Side-chain edits in a nanobody against a Roseateles DUF4936 family protein

The target was a DUF4936 family protein from Roseateles.

Target sequence: MNTAGLLPELYVYYRVDAAQAEAALRAFDQAGLGFNGPRLLRREHESPGQQTWMEIHCGAQAQESEAKLAALLAPYISGARHIERFLPLRPAHSPQVKAP

Starting nanobody, numbered sequentially along the chain: DVQLVESGGGLVQAGGSLRLSCAASGFTNSKPHQYWGRQAPGKGREWVSGIVADDNSTAYASSVKGRFTISRDNAKNTLYLQMNNLKPEDTALYYCAKIEPVPLSDYHSTRVNYWGQGTQVTVSS

Predicted starting complex, target first:
């Protein structure tokens, strides 16, 4: 594949019971992935009692970080954990950190 | 089909020990992520301990670390939880679980969580 410097990205989504969301966040933090880990997002508007979460995994560690979170988050997920693979059409640029 | 069957629960005095077993059948030969969870009456599910399939590393909830030990025997398809120094707050239905990958297409897959009916652990003071 001639997509120089562009690695597959994993877009991962699932539902979390709202009552277990804080426990799920603690489990996410226990993975210890730091700021190099995936982005974690929640759907902005959703029905009471359920949250839809999205993880976006980029870079060479994407498969490894996805597998680790799958294990740690499984007790808190309602239904299946979906993983979709994408190749970026443009290089991602990290936001420039203003102060360092 | 896919089955997980827990055993080894029971009534035990505080400070005692129990060993839980989970026999798995009907799964493929993949190296799955496996864990023990528990649910006390009227409370949500709590993750207790897990084994990560890729490197066989183990992890424990802070409430049980140092007292519980997870292990598995891949030849017997059996997951174990050794529980020592049991406390009344450990009283719960303990269930084992297995996470199975399910490909849907070349670009979309899922991970499905299977769990058993559980085995009751009751710790009296």
């Amino acid at each position: 594949m001639n997509t120089a410097g562009l690695l597959p990205e994993l877009y991962v989504y699932y539902r979390v019971d709202a009552a277990q969301a804080e426990a799920a966040l603690r489990a996410f933090d226990q993975a210890g992935l730091g700021f190099n880990g995936p982005r974690l997002l929640r759907r902005e508007h959703e029905s009471p009692g359920q949250q839809t979460w999205m993880e976006i995994h980029c870079g060479a560690q994407a498969q490894e970080s996805e597998a680790k979170l799958a294990a740690l988050l499984a007790p808190y997920i309602s239904g299946a954990r979906h993983i979709e693979r994408f190749l970026p059409l443009r290089p991602a640029h990290s936001p420039q950190v203003k102060a360092p | 089909d896919v089955q997980l069957v827990e055993s080894g629960g029971g009534l035990v005095q505080a400070g005692g020990s129990l060993r839980l077993s989970c026999a798995a059948s009907g799964f493929t030969n993949s190296k799955p992520h496996q864990y023990w969870g528990r649910q006390a009456p009227g409370k949500g599910r709590e993750w207790v301990s897990g084994i990560v399939a890729d490197d066989n590393s183990t992890a424990y909830a802070s409430s049980v670390k140092g007292r519980f030990t997870i292990s598995r025997d891949n030849a017997k398809n059996t997951l174990y939880l050794q529980m020592n120094n049991l406390k009344p707050e450990d009283t719960a239905l303990y269930y084992c679980a297995k996470i199975e990958p399910v490909p849907l297409s070349d670009y979309h897959s899922t991970r499905v969580n299977y769990w058993g009916q559980g085995t009751q652990v009751t710790v009296s003071s």

All structures and binding effects described here were predicted by computation, and none was measured.

The first variant, R111M in the nanobody's CDR3, came out far behind the starting design in the prediction. R111 had formed a salt bridge with target E66, packed against target A70, R81 and I83, and hydrogen-bonded to R81 backbone to backbone. Methionine is long but uncharged, and no reliable bound structure was obtained with it. The salt bridge probably outweighed any repulsion between R111 and target R81.

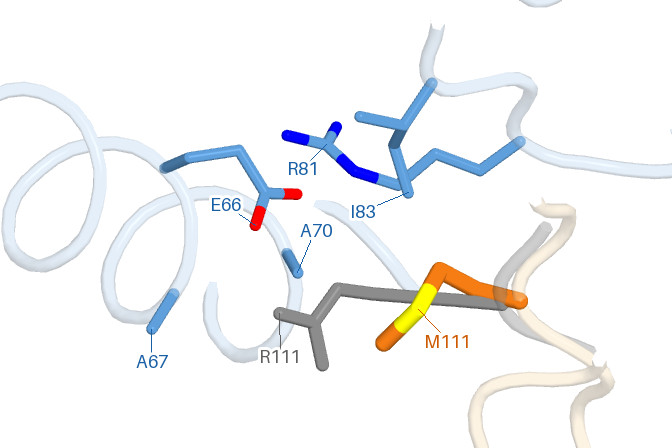
R111M near target E66, A70, R81 and I83, with the old side chain gray, the new one orange and target residues blue. The close-ups each come from a single predicted structure, whose polar contacts are dashed; the description keeps to bonds found in a majority of the models.

N113F, also in CDR3, was predicted to be deleterious. The asparagine had hydrogen-bonded to the backbone of target A74, which a phenyl ring cannot do. The variant could not be placed with confidence, so the cause remained uncertain.

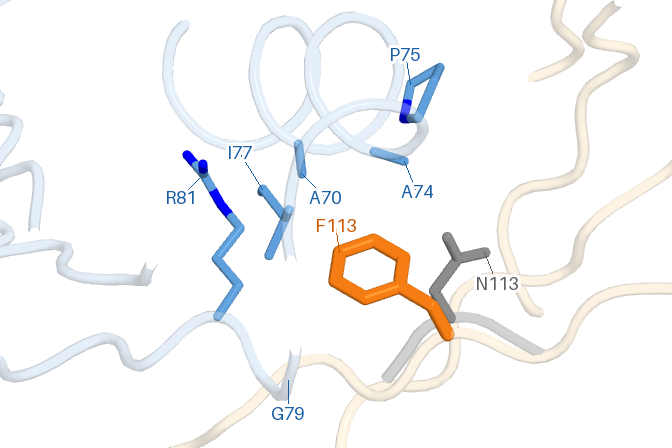
N113F near target A74, P75 and I77.

In CDR1, Y35M was predicted to be neutral and was not kept. Tyrosine had rested on A74 and P75 of a target helix, whereas methionine reached only P75. Binder H33 gained contact with target A67 while binder N113 lost its hydrogen bond to target A74, so gains and losses may have cancelled.

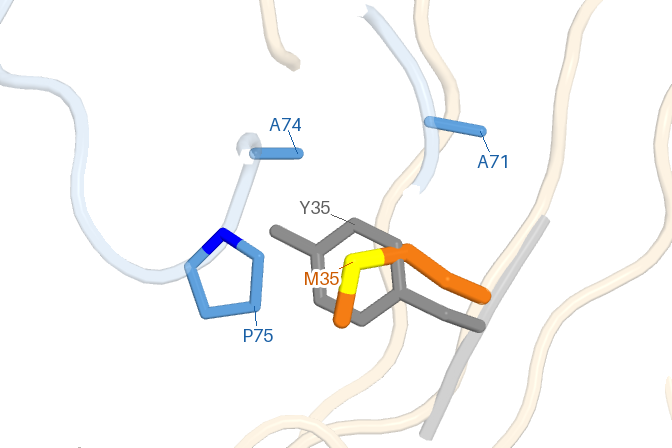
Y35M beside target A71, A74 and P75.

R111W greatly underperformed the starting design in silico. Tryptophan offers a broad surface for packing but no charge to pair with target E66, and the nanobody no longer had a dependable position on the target.

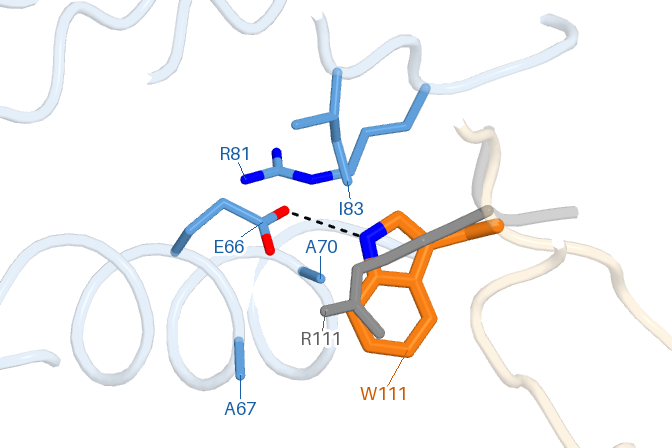
R111W with target E66, A70, R81 and I83.

R111F was expected to hurt severely. This smaller ring also left the binding geometry unresolved, suggesting that hydrophobic bulk near target A70 and I83 could not replace a flexible side chain with a charged tip.

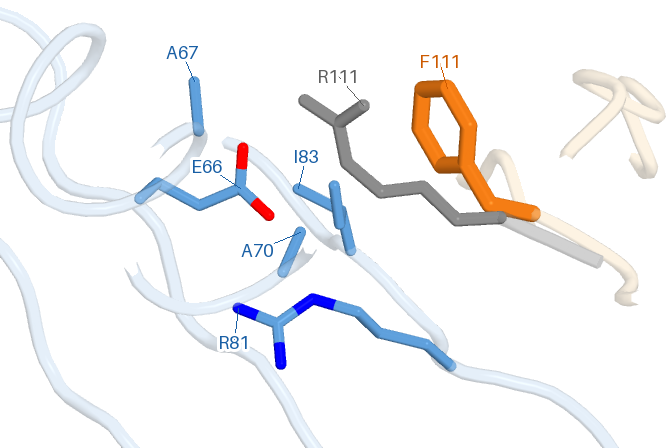
R111F with target E66, A70, R81 and I83.

One residue earlier, T110P fell far behind the starting design in the prediction. Threonine had lain against target A80 and H82, between binder S109 and R111, whose backbones paired with a target strand. No convincing complex emerged with proline, whose ring restricts the backbone and may have distorted that pairing.

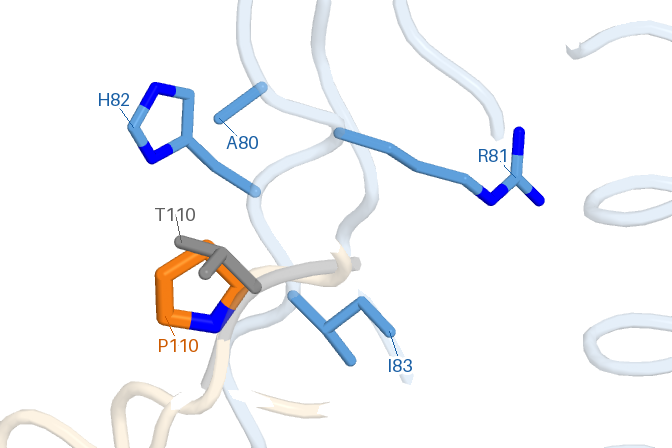
T110P alongside target A80, R81, H82 and I83.

The CDR1 edit H33L outperformed the starting design by a wide margin in silico and became the best design so far. Histidine had packed against target A71. Leucine only grazed target A67, A70 and A71, but binder V52 now met A71. Such light contacts hardly explain so large a gain, although a nonpolar side chain may have let the nanobody settle better on this alanine-rich helix.

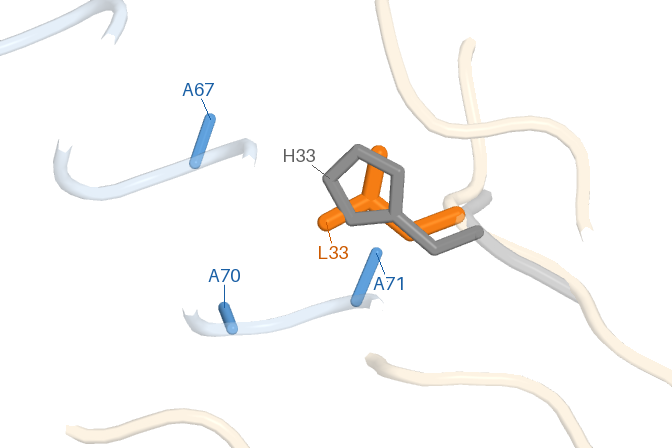
H33L facing target A67, A70 and A71.

With H33L carried forward, Y107A in CDR3 came out level in the prediction and was set aside. Both residues hydrogen-bonded through their backbone to the backbone of target R85, so the aromatic ring appeared dispensable.

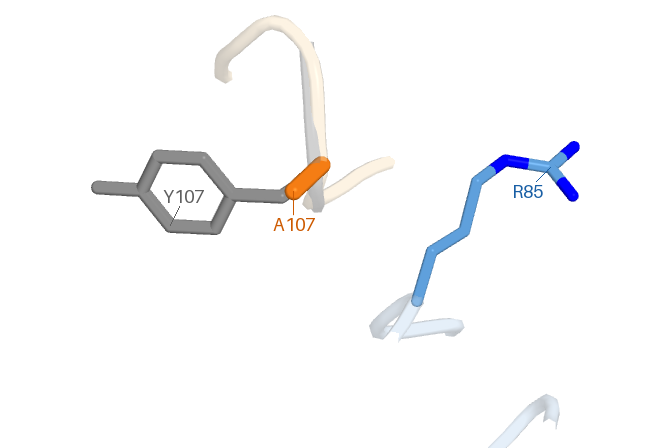
Y107A next to target R85.

Y35M, now added to H33L, was predicted to be beneficial and joined the best design so far. This time methionine retained the tyrosine's contacts with both target A74 and P75. Binder N113 again lost its hydrogen bond, but the nanobody framework engaged further: W47 met target Y76, W115 met target A74, and the S62 backbone hydrogen-bonded to target Q30. Since the same edit had been neutral alongside H33, its value seemed to depend on the fit that L33 allowed.

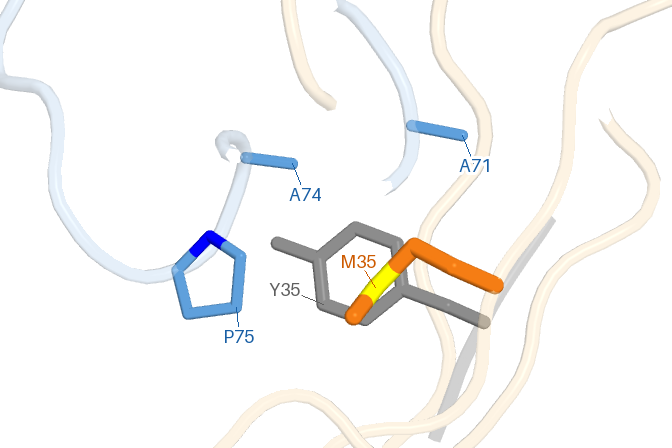
Y35M with target A71, A74 and P75.

Y107D came out ahead of H33L+Y35M in the prediction and was carried into the best design so far. The backbone hydrogen bond with target R85 persisted, and no new contact accounted for the gain. Attraction between the aspartate and that arginine is plausible, but no salt bridge was seen.

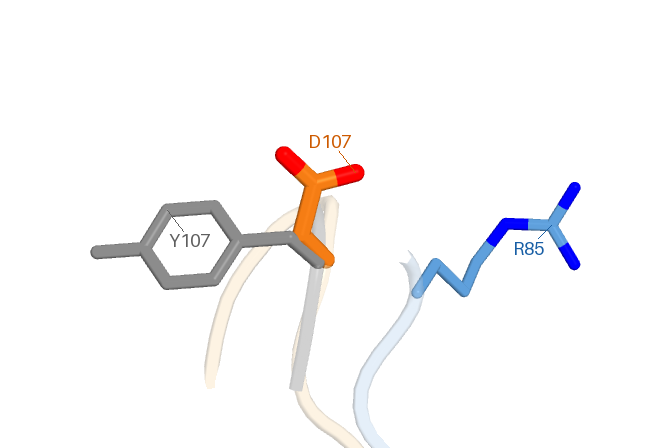
Y107D next to target R85.

Back in CDR1, L33D was predicted to be strongly deleterious. In the best design so far, leucine rested against target A67, whereas aspartate found no lasting partner. Binder V52 also lost target K68 and A71, and binder S62 lost its bond to target Q30. A carboxylate is costly to remove from water, and the target's alanines probably offered nothing in return.

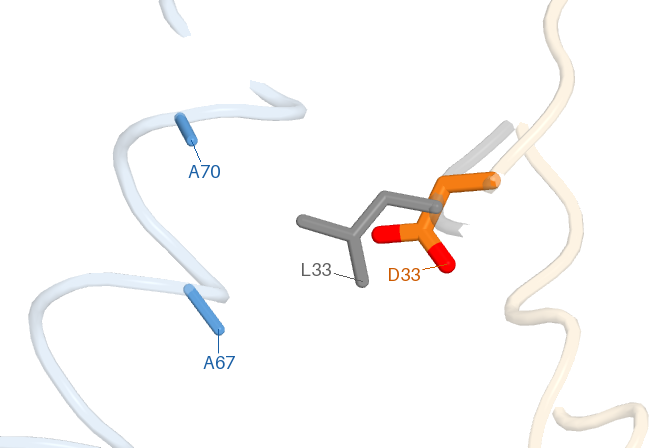
L33D near target A67 and A70.

H108S in CDR3 was expected neither to help nor to hurt, and histidine was retained. It had hydrogen-bonded to target H82 and leaned on target E84, while serine hydrogen-bonded to E84 instead. One polar interaction apparently stood in for another.

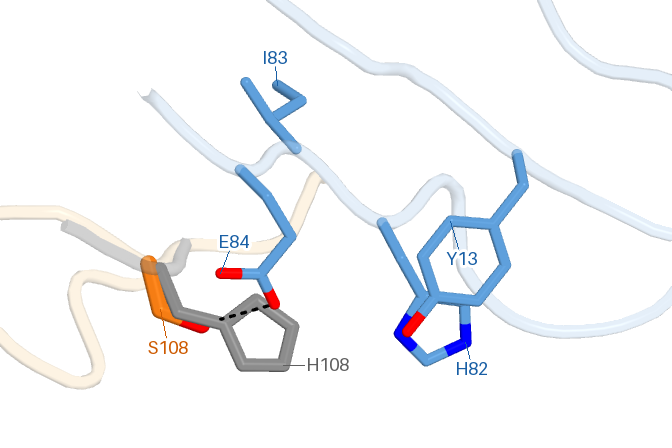
H108S with target Y13, H82, I83 and E84.

Made on H33L+Y35M+Y107D, R111W finished far behind in the prediction. Arginine had still been paired with target E66, and its replacement again yielded no trustworthy complex. The improvements elsewhere evidently could not compensate for its loss.

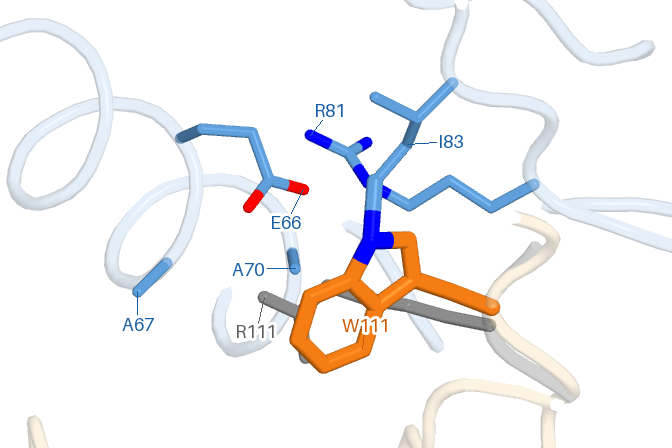
R111W beside target E66, A70, R81 and I83.

D107S performed about as well in silico as the best design so far, which kept its aspartate. Serine preserved the backbone hydrogen bond with target R85. That an uncharged residue did comparably well argued against charge as the sole merit of aspartate, and pointed toward small size and polarity.

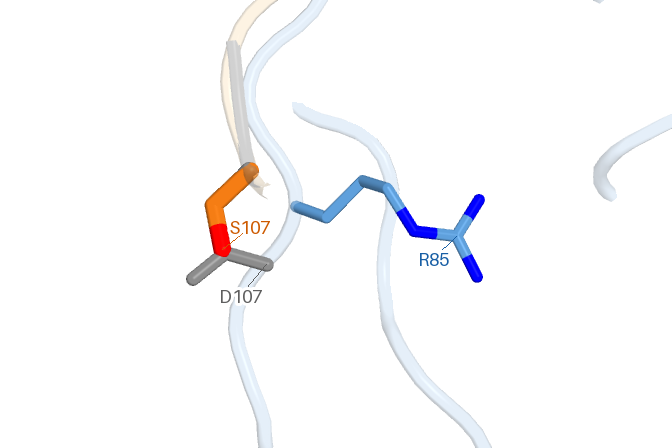
D107S next to target R85.

In CDR2, V52D was expected to hurt greatly. Valine had packed against target K68 and A71, but aspartate held no stable contact, even with the oppositely charged lysine. Binder M35 lost target A74, and the backbones of binder W47 and S62 lost their hydrogen bonds to target Y76 and Q30, respectively. Nonpolar packing here probably helped seat the surrounding interface.

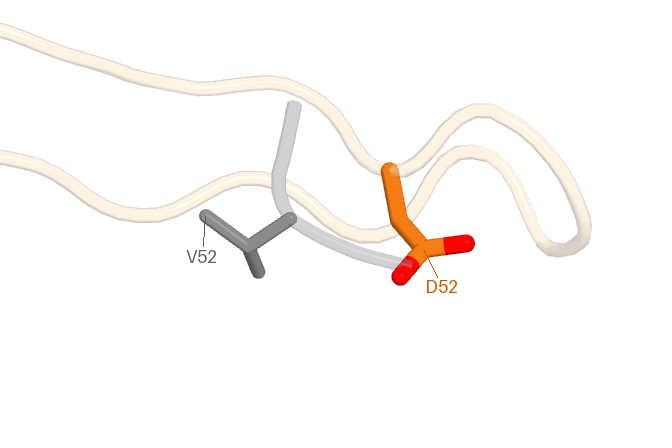
V52D, with the old binder laid onto the new pose and no target residue near enough to draw.

L33Y substantially underperformed the best design so far in silico. Tyrosine still touched target A67, but binder M35, V52 and S62 lost their respective contacts with target A74, K68 and Q30. The larger ring may have shifted the nanobody on the helix, preserving a local contact at the expense of others.

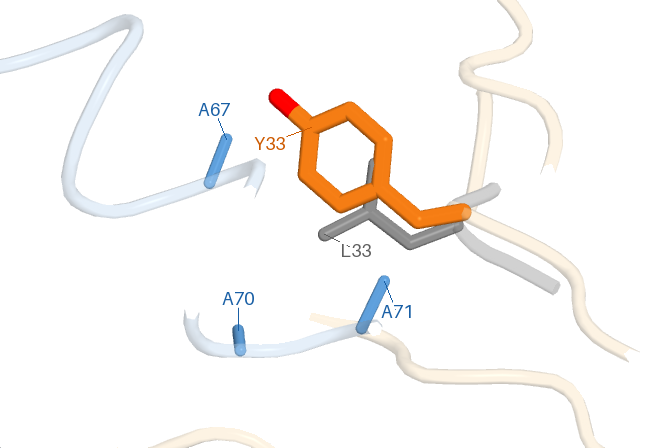
L33Y facing target A67, A70 and A71.

For N113E, the predicted effect was strongly deleterious. By this stage asparagine only brushed target A74 and I77. Glutamate packed against A74, while binder M35 lost its hold on that residue. Together with N113F, this suggested little room for a larger side chain, with charge perhaps adding a penalty beside a nonpolar surface.

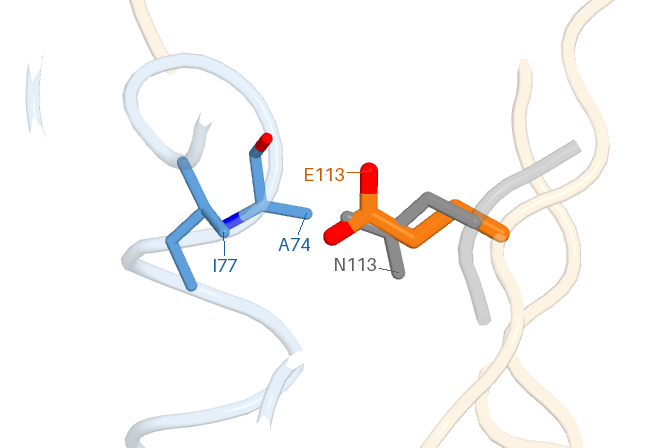
N113E near target A74 and I77.

R111N came out far behind the best design so far in the prediction. Asparagine kept the backbone hydrogen bond and packing with target R81, but lost the salt bridge to target E66 and the contacts with target A70 and I83. Binder M35, V52 and S62 lost contacts as well. Backbone pairing alone therefore seemed insufficient without arginine's reach and charge.

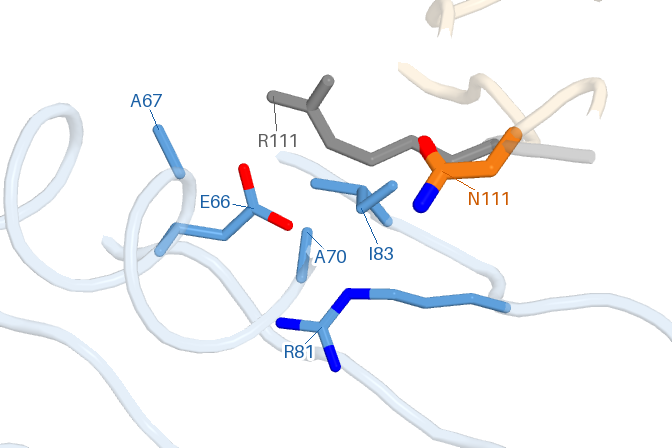
R111N with target E66, A70, R81 and I83.

D107I underperformed the best design so far in silico. The backbone hydrogen bond with target R85 survived, so the contacts did not explain the decline. A branched hydrophobic side chain may suit this site less well than a small polar one.

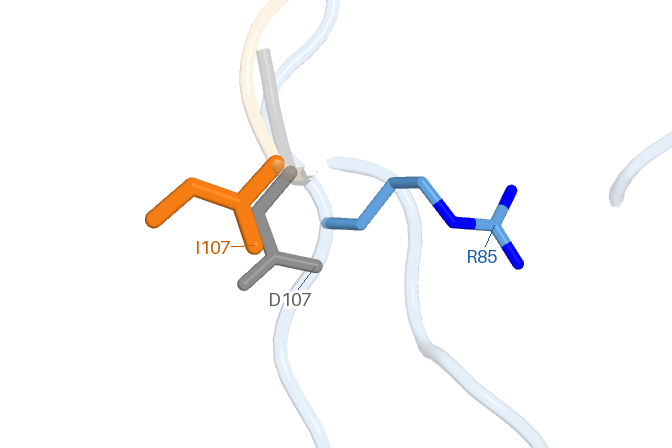
D107I next to target R85.

The best design overall was H33L+Y35M+Y107D, which came out far ahead of the start in the prediction and had a confidently modelled interface.

Final sequence: DVQLVESGGGLVQAGGSLRLSCAASGFTNSKPLQMWGRQAPGKGREWVSGIVADDNSTAYASSVKGRFTISRDNAKNTLYLQMNNLKPEDTALYYCAKIEPVPLSDDHSTRVNYWGQGTQVTVSS

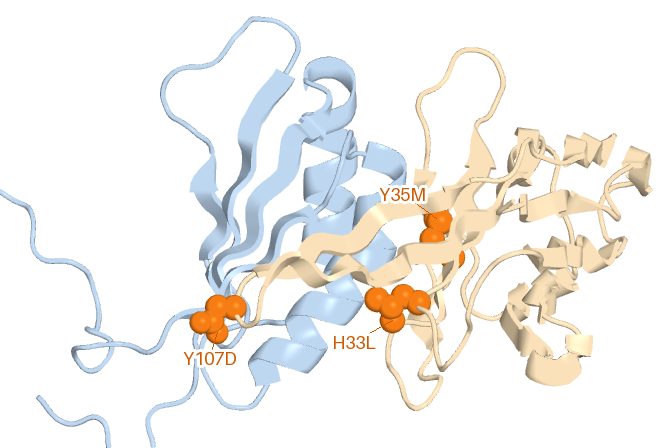
The final complex, with the target pale blue, the binder pale orange and the side chains of binder L33, M35 and D107 as orange spheres.

The predictions favored a binder whose CDR3 ran along the target strand, pairing the backbones of binder residues 107, 109 and 111 with target R85, I83 and R81. Position 111 called for arginine, which reached target E66 while packing against A70 and I83; methionine, asparagine and aromatic replacements all fared far worse. Threonine was strongly preferred to proline at 110, and histidine or serine served at 108. At 107, small polar aspartate or serine did best, whereas alanine only matched tyrosine and isoleucine trailed aspartate.

Against the target helix from A67 to Y76, the predictions favored nonpolar side chains of moderate size in the binder's loops: L33, V52, I99 and, once L33 was present, M35. Framework residues R45, W47 and W115 completed the packing around target P75, although they, like I99, were never varied. The choices to avoid on this face were aspartate at 33 or 52, histidine or tyrosine at 33, and phenylalanine or glutamate in place of the compact asparagine at 113.